Engineer: The target is ribosome-recycling factor: MDALVIEAKGKMEKSIASFQNALSRLRSGRANPAILSGIQCDYYGDKMDITSLSSISMPEPRQLLVRPYSREDLKTIAAAISAANLGINPQVEADAIRLIVPPLTEEIRKDIAKQAKGLAEEAKVSVRNIRRDVLDLLKEDDSMSDDYKDRVEEDVQKVVEETNKTIETILAEKQKEIMTI

The starting minibinder is: DPLTLEEFYEKGEKLARKAGMPEEFIELKNKEKEVYKKIQKEGVTEKYREELDKLFDKAAEIYQKKKAQ

In silico complex, binder last:
């Protein structure tokens, strides 16, 4: 595989990564441990982050379970969660705290799915631009044979097709998640 | 704006290091992160629940030993 094709593939992989990162920032309705980010507990004069005091799990799509490493911290952690005003009433159990995230409305879900589609189109534009940059380089370099240029062009087109297929798969999975959770 | 799963665990790692948690604890939290990435992709399974429980037990042991110092 030619160095130009390898470089283009690397740039397209970065476009996919950027697309995935953007998708992860959309509201999904799924419980995510990150909603507890920045919650700190007073612990013997020090502030400690909830992630150092507990394990946070997602036993169900719209449910978080906070398991303190020490049971004596249970009330302190529950109070810190309540004080964070997340709009979720923590359910304190014998050895854990359960958070149930309310579902998104159908109208909001449709809007988020539309945003996800827009992000996929932006990623495809980025992929097309990367292909164009390679083709421009081939056009400008007269030292390359026509057969060589044809092979590189064919190989880049295959990478574009594979990349666009990956983008569509990621989009379809995200849209299904948005509509079912 | 909510953090991604990766950003959440990166922030948690920095705070755990500031709190003096040993490298064993940090590695357990990284393994926990990888299990959650699989759960986000494949869904929750009994295998993943068992793996999280084992990681929890080990991390809690380290935390309690650190606390007793």
């Amino acid at each position: 595989m030619d160095a130009l094709v390898i470089e283009a593939k690397g740039k397209m992989e970065k476009s996919i990564a950027s697309f995935q990162n953007a998708l992860s920032r959309l509201r999904s309705g799924r419980a995510n441990p990150a909603i507890l980010s920045g919650i700190q507990c007073d612990y013997y004069g020090d502030k400690m982050d909830i992630t150092s005091l507990s394990s946070i799990s997602m036993p169900e799509p719209r449910q978080l379970l906070v398991r303190p490493y020490s049971r004596e911290d249970l009330k302190t952690i529950a109070a810190a969660i309540s004080a964070a005003n997340l709009g979720i009433n923590p359910q304190v159990e014998a050895d854990a705290i359960r958070l149930i995230v309310p579902p998104l409305t159908e109208e909001i879900r449709k809007d988020i799915a539309k945003q996800a589609k827009g992000l996929a189109e932006e990623a495809k534009v980025s992929v097309r631009n990367i292909r164009r940059d390679v083709l421009d380089l081939l056009k400008e370099d007269d030292s390359m044979s026509d057969d060589y240029k044809d092979r590189v062009e064919e190989d880049v087109q295959k990478v574009v097709e594979e990349t666009n297929k990956t983008i569509e798969t990621i989009l379809a999975e995200k849209q299904k998640e948005i509509m079912t959770i | 704006d909510p953090l991604t799963l990766e950003e959440f665990y990166e922030k948690g790692e920095k705070l755990a290091r500031k709190a003096g948690m040993p490298e064993e604890f940090i590695e357990l939290k990284n393994k926990e992160k990888e299990v959650y990435k699989k759960i986000q992709k494949e869904g929750v399974t009994e295998k993943y629940r068992e793996e999280l429980d084992k990681l929890f037990d080990k991390a809690a042991e380290i935390y309690q030993k650190k606390k007793a110092q």

Analyst: Every structure and outcome here is a model prediction, not an experimental measurement.

Engineer: Binder K11, in helix 1, grazes target S37 and G38. Does K11R leave the target bound more firmly?

Analyst: No, about as firmly, by prediction. Arginine keeps the positive charge and only skims target G38. The starting design remains the parent sequence.

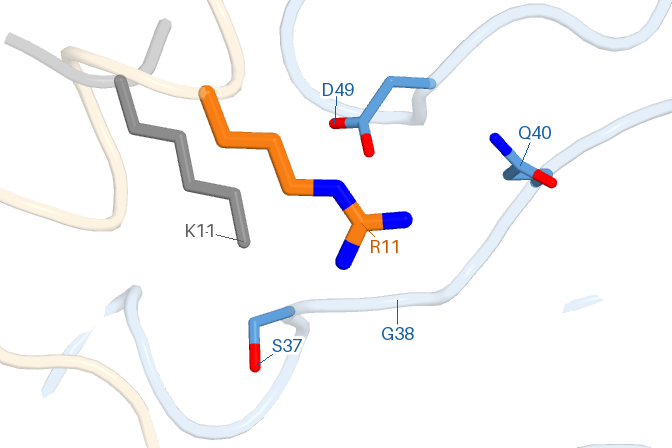
K11R near target S37 and G38, with the old side chain gray, the new one orange and target residues blue. Dashes in these pictures mark polar contacts in a single prediction; only those that persist from model to model count as bonds in the text.

Engineer: What happens to binding with G12Q and F56N together? Binder G12 hardly reaches target T51, while F56, in helix 3, lies against target S55, R67, P68 and Y69.

Analyst: Predicted binding goes up, and both substitutions enter the parent sequence. Q12 packs against and hydrogen-bonds to target T51. N56 covers less, but keeps target S55 and bonds to the I56 backbone. The new hydrogen bonds may help, though neither substitution can take sole credit.

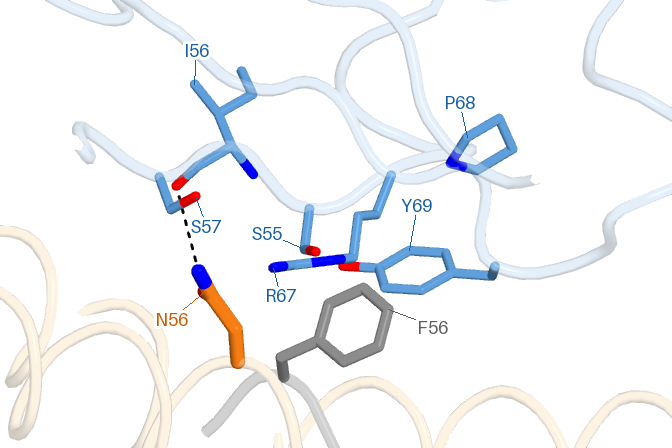
F56N beside target S55, I56, R67 and Y69.

Engineer: Binder Q40, in helix 2, brushes target R30. Does Q40W make a weaker binder?

Analyst: Yes, it is predicted weaker and is dropped. Tryptophan spreads over target R30, N32 and M58, while binder L3 leaves target S37. The bulky ring may shift how the binder sits.

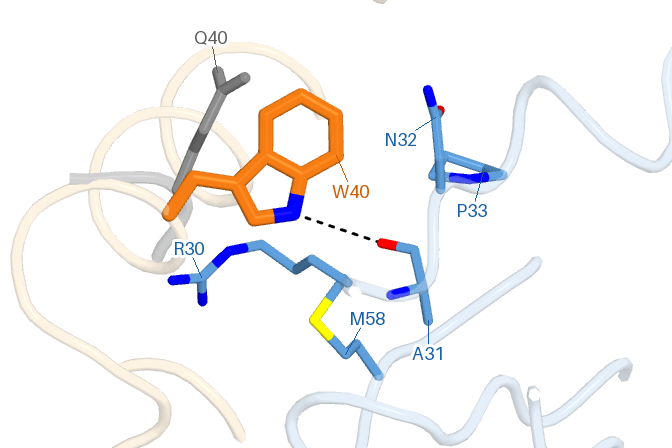
Q40W near target R30, N32 and M58.

Engineer: Binder L52, in helix 3, just reaches target M58. Does L52Q give a firmer hold than the parent sequence?

Analyst: Yes, the modelled hold is firmer, and L52Q carries forward. Glutamine rests on target S57 and M58 and hydrogen-bonds to the M58 backbone, which leucine's side chain cannot do. Binder R49 also gains a salt bridge to target E60. A polar group seems to suit this spot.

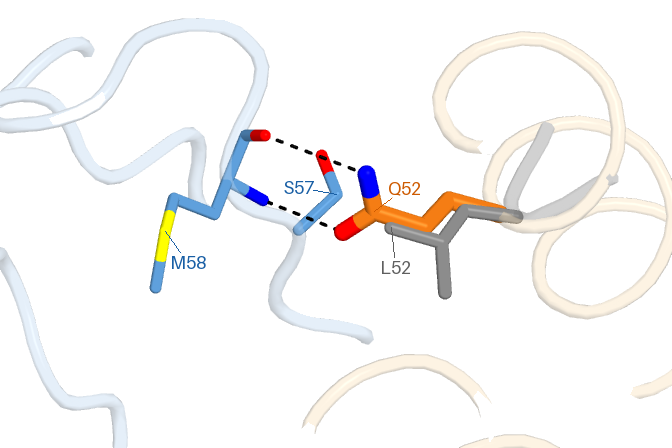
L52Q beside target S57 and M58.

Engineer: Binder Y36, in helix 2, contacts target P33, S57 and M58 and bonds to the I56 and S57 backbone. What does Y36L do to binding?

Analyst: It is expected to stay put, so the parent sequence stands. Leucine still meets target S57 and M58. New hydrogen bonds from binder E32 and N56 may offset those lost with tyrosine.

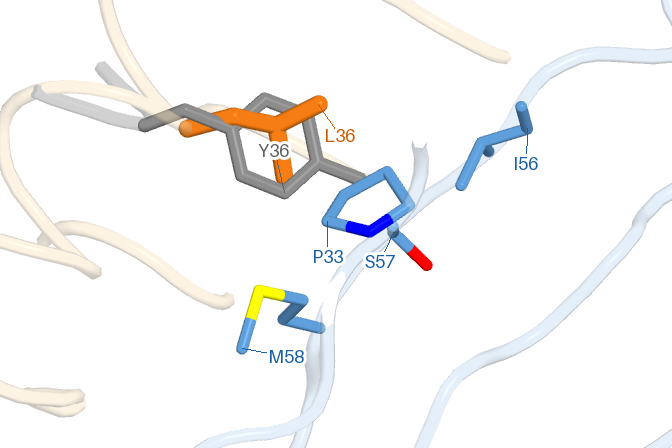
Y36L among target P33, I56, S57 and M58.

Engineer: This round pairs that Y36L substitution with K29F, also in helix 2. Binder K29 hydrogen-bonds to target Y69. Is the pair weaker?

Analyst: Not weaker, just equivalent in the prediction, and neither is kept. F29 has no stable contact, while L36 lies on target P33 and M58. The lysine's bond appears dispensable here.

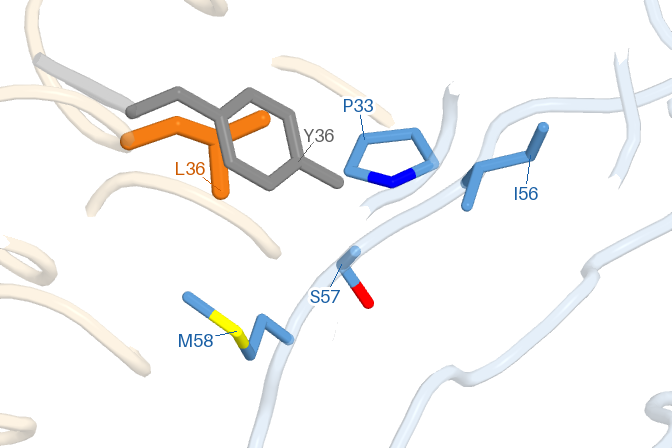
Y36L with target P33, I56, S57 and M58.

Engineer: Binder Y63, in helix 3, leans on target Y69. Does Y63F bind more firmly?

Analyst: No, the computed hold is similar, and Y63 stays. Phenylalanine meets target L53 and Y69, suggesting the hydroxyl adds little.

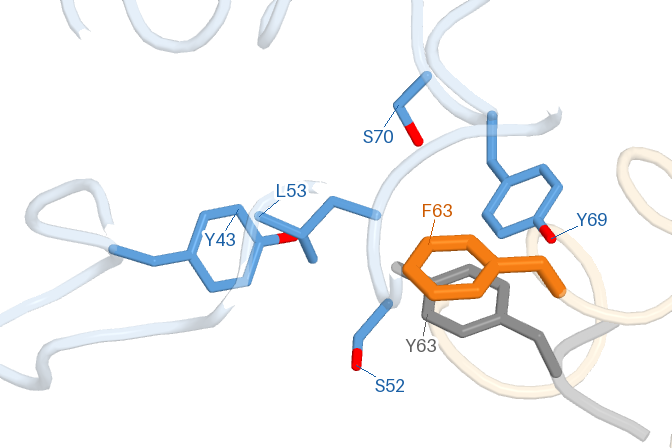
Y63F beside target L53 and Y69.

Engineer: How does binding respond to Y63M at that same contact, together with D53Q? Binder D53, in helix 3, forms a salt bridge with target R67.

Analyst: Predicted binding falls, so both are dropped. M63 still meets target Y69, but neutral Q53 only grazes target R67, and binder Q52 loses its backbone bond. The missing charge pair is a plausible cause, though it isn't isolated.

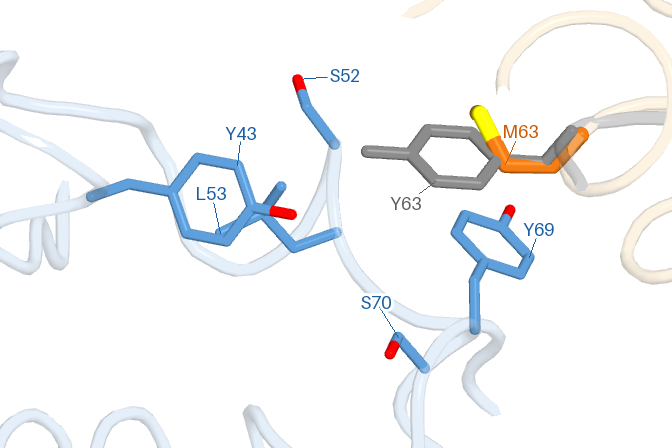
Y63M near target L53 and Y69.

Engineer: Binder D1, in the opening loop, has no lasting target contact. Does D1Q weaken binding?

Analyst: No, it is modelled as equivalent and isn't kept. Glutamine only brushes target R25, probably too lightly to matter.

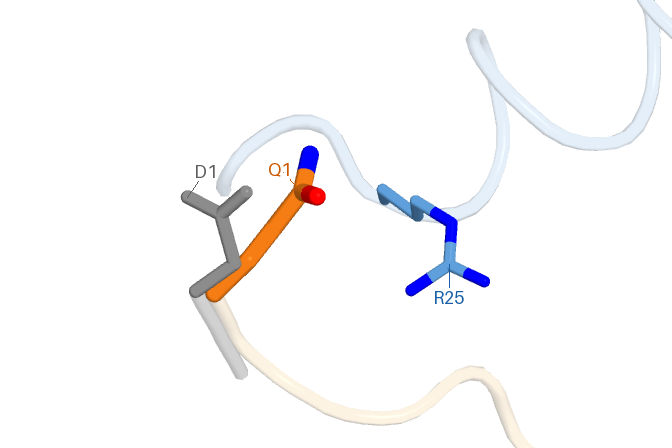
D1Q near target R25.

Engineer: Binder I39, in helix 2, rests on target M58, while binder Q52 contacts target S57 and M58 and bonds to the latter's backbone. Do I39M and Q52L tighten the hold?

Analyst: No, the predicted hold is far weaker, and both are discarded. M39 retains target M58, but L52 keeps only target S57, and binder R49 loses its bonds to target P59 and E60. Undoing L52Q probably explains much of this, though I39M may contribute.

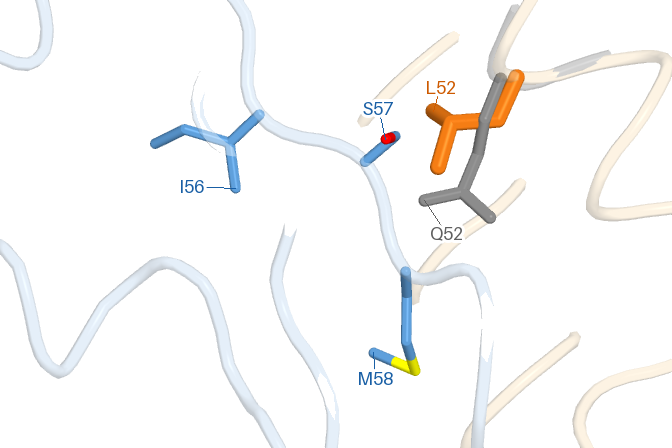
Q52L beside target I56, S57 and M58.

Engineer: Binder N56 now rests only on target S55. What happens with N56Y?

Analyst: Computed binding rises, and Y56 joins the parent sequence. Tyrosine spans target S55, R67 and Y69 and hydrogen-bonds to the P68 backbone. A broad ring with a polar tip apparently outweighs the backbone bonds that binder Y36 and Q52 give up.

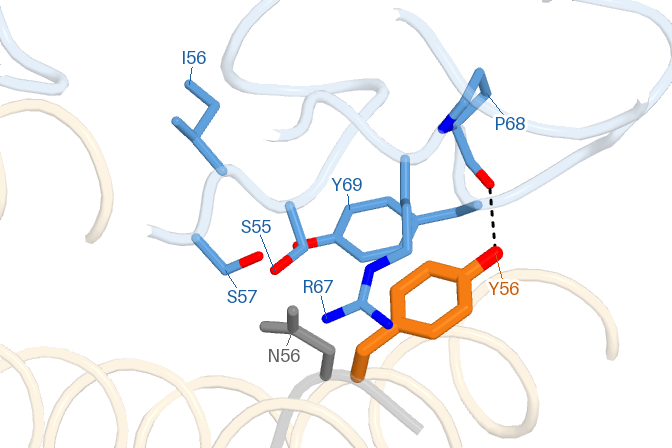
N56Y among target S55, R67, P68 and Y69.

Engineer: Binder K67, late in helix 3, hydrogen-bonds to target Y43 and forms a salt bridge with target E72. Is K67Q a weaker binder?

Analyst: No, it is predicted to be comparable, and K67 stays. Glutamine keeps the Y43 bond without the salt bridge, so that charge pair seems to add little.

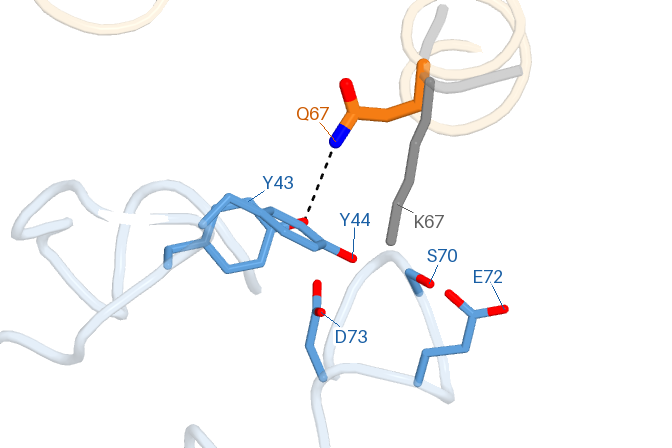
K67Q near target Y43 and E72.

Engineer: Does replacing that same lysine with alanine, K67A, hold the target more firmly?

Analyst: No, about as firmly in the model, leaving the parent sequence unchanged. Alanine makes no persistent contact, while binder Y36 regains its bond to the target I56 backbone. Solvent exposure may make the lysine's bonds worth little.

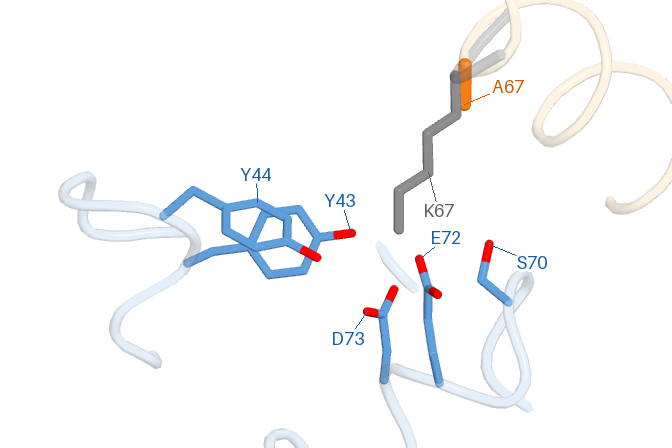
K67A near target Y43 and E72.

Engineer: Binder Q52 now just sits against target S57. Where does binding go with Q52D?

Analyst: It is expected to stay level, and Q52 remains. Aspartate also meets target S57, which fits a preference for polarity here more than for glutamine itself.

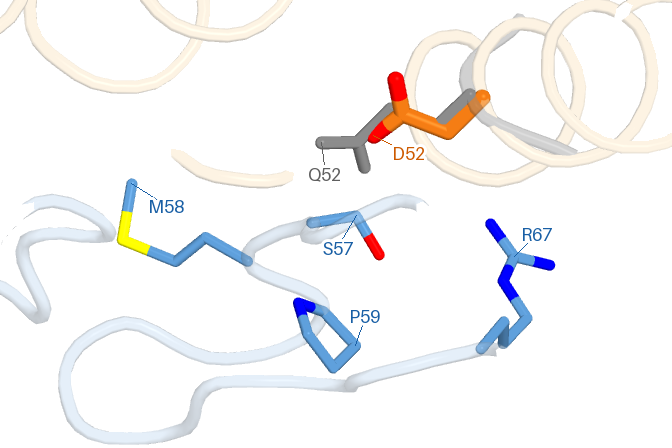
Q52D beside target S57 and M58.

Engineer: Binder A59, in helix 3, touches target Y69. Does A59V weaken the binder?

Analyst: No, the predictions are about equal, and A59 stays. Valine keeps that contact, although binder Y56 leaves target S55. The extra bulk seems tolerated without benefit.

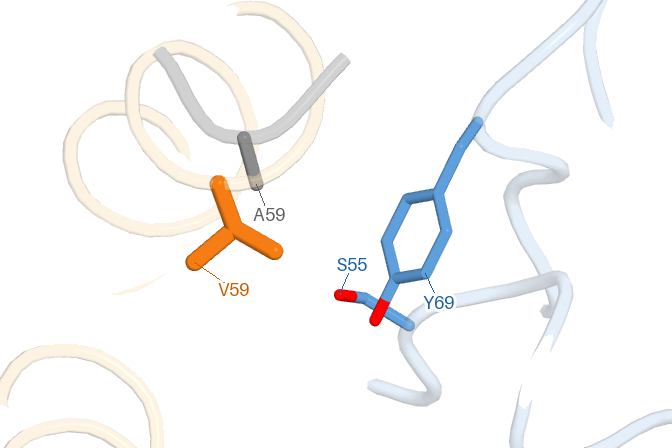
A59V near target S55 and Y69.

Engineer: Binder L3, in the opening loop, skims target N32, A34 and S37. Binder R49, in helix 3, lies on target P59, bonds to its backbone and pairs with target E60. Do L3V and R49M give a firmer hold?

Analyst: No, the modelled hold is looser, so neither is retained. V3 only grazes target A34. M49 keeps the P59 packing but loses both polar interactions, a likely cost, though L3V's share is unknown.

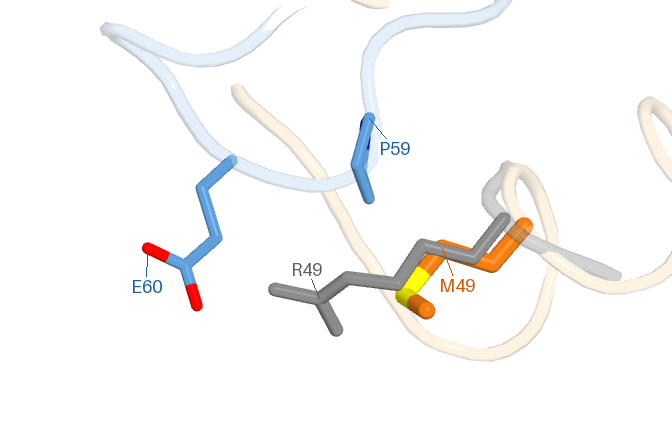
R49M beside target P59 and E60.

Engineer: What happens with L15I and Y56M? Binder L15, in helix 1, contacts target D49 and S52, while binder Y56 covers target S55, R67 and Y69 and bonds to the P68 backbone.

Analyst: Predicted binding drops, and the parent sequence stands. I15 only brushes target S52. M56 meets target S55, S57 and R67 but loses Y69 and the backbone bond. Either substitution could be responsible.

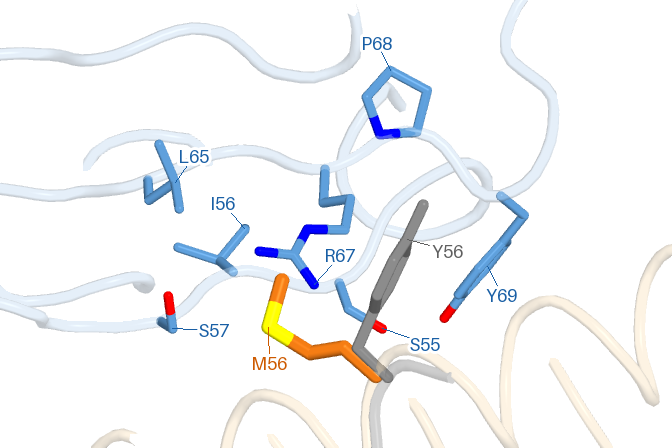
Y56M among target S55, R67, P68 and Y69.

Engineer: Which design ranks best overall?

Analyst: The one carrying G12Q, L52Q and F56Y, predicted to bind far better than the start: DPLTLEEFYEKQEKLARKAGMPEEFIELKNKEKEVYKKIQKEGVTEKYREEQDKLYDKAAEIYQKKKAQ

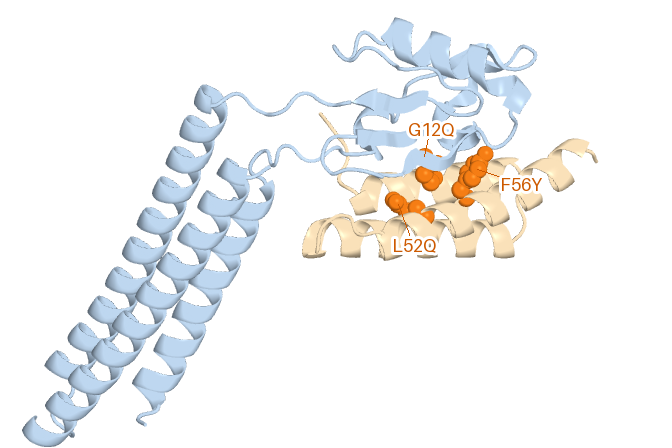
The final complex, with the target pale blue, the binder pale orange and side chains differing from the start as orange spheres.

Engineer: What does this target want from a binder?

Analyst: The predictions favor tyrosine over asparagine at binder position 56, covering target S55, R67 and Y69 and bonding to the P68 backbone. At binder 52 they favor a polar side chain, glutamine or aspartate, beside target S57.

Paired substitutions suggest, less certainly, keeping binder Q12 against target T51, binder L15 against target D49 and S52, and the salt bridges from binder R49 and D53 to target E60 and R67, respectively. Binder F8 and V44 also make broad contacts, but are never varied.

Binder positions 29, 36, 59, 63 and 67 tolerate the substitutions tried. The predictions argue against leucine at 52, and against tryptophan at 40 despite its added contacts.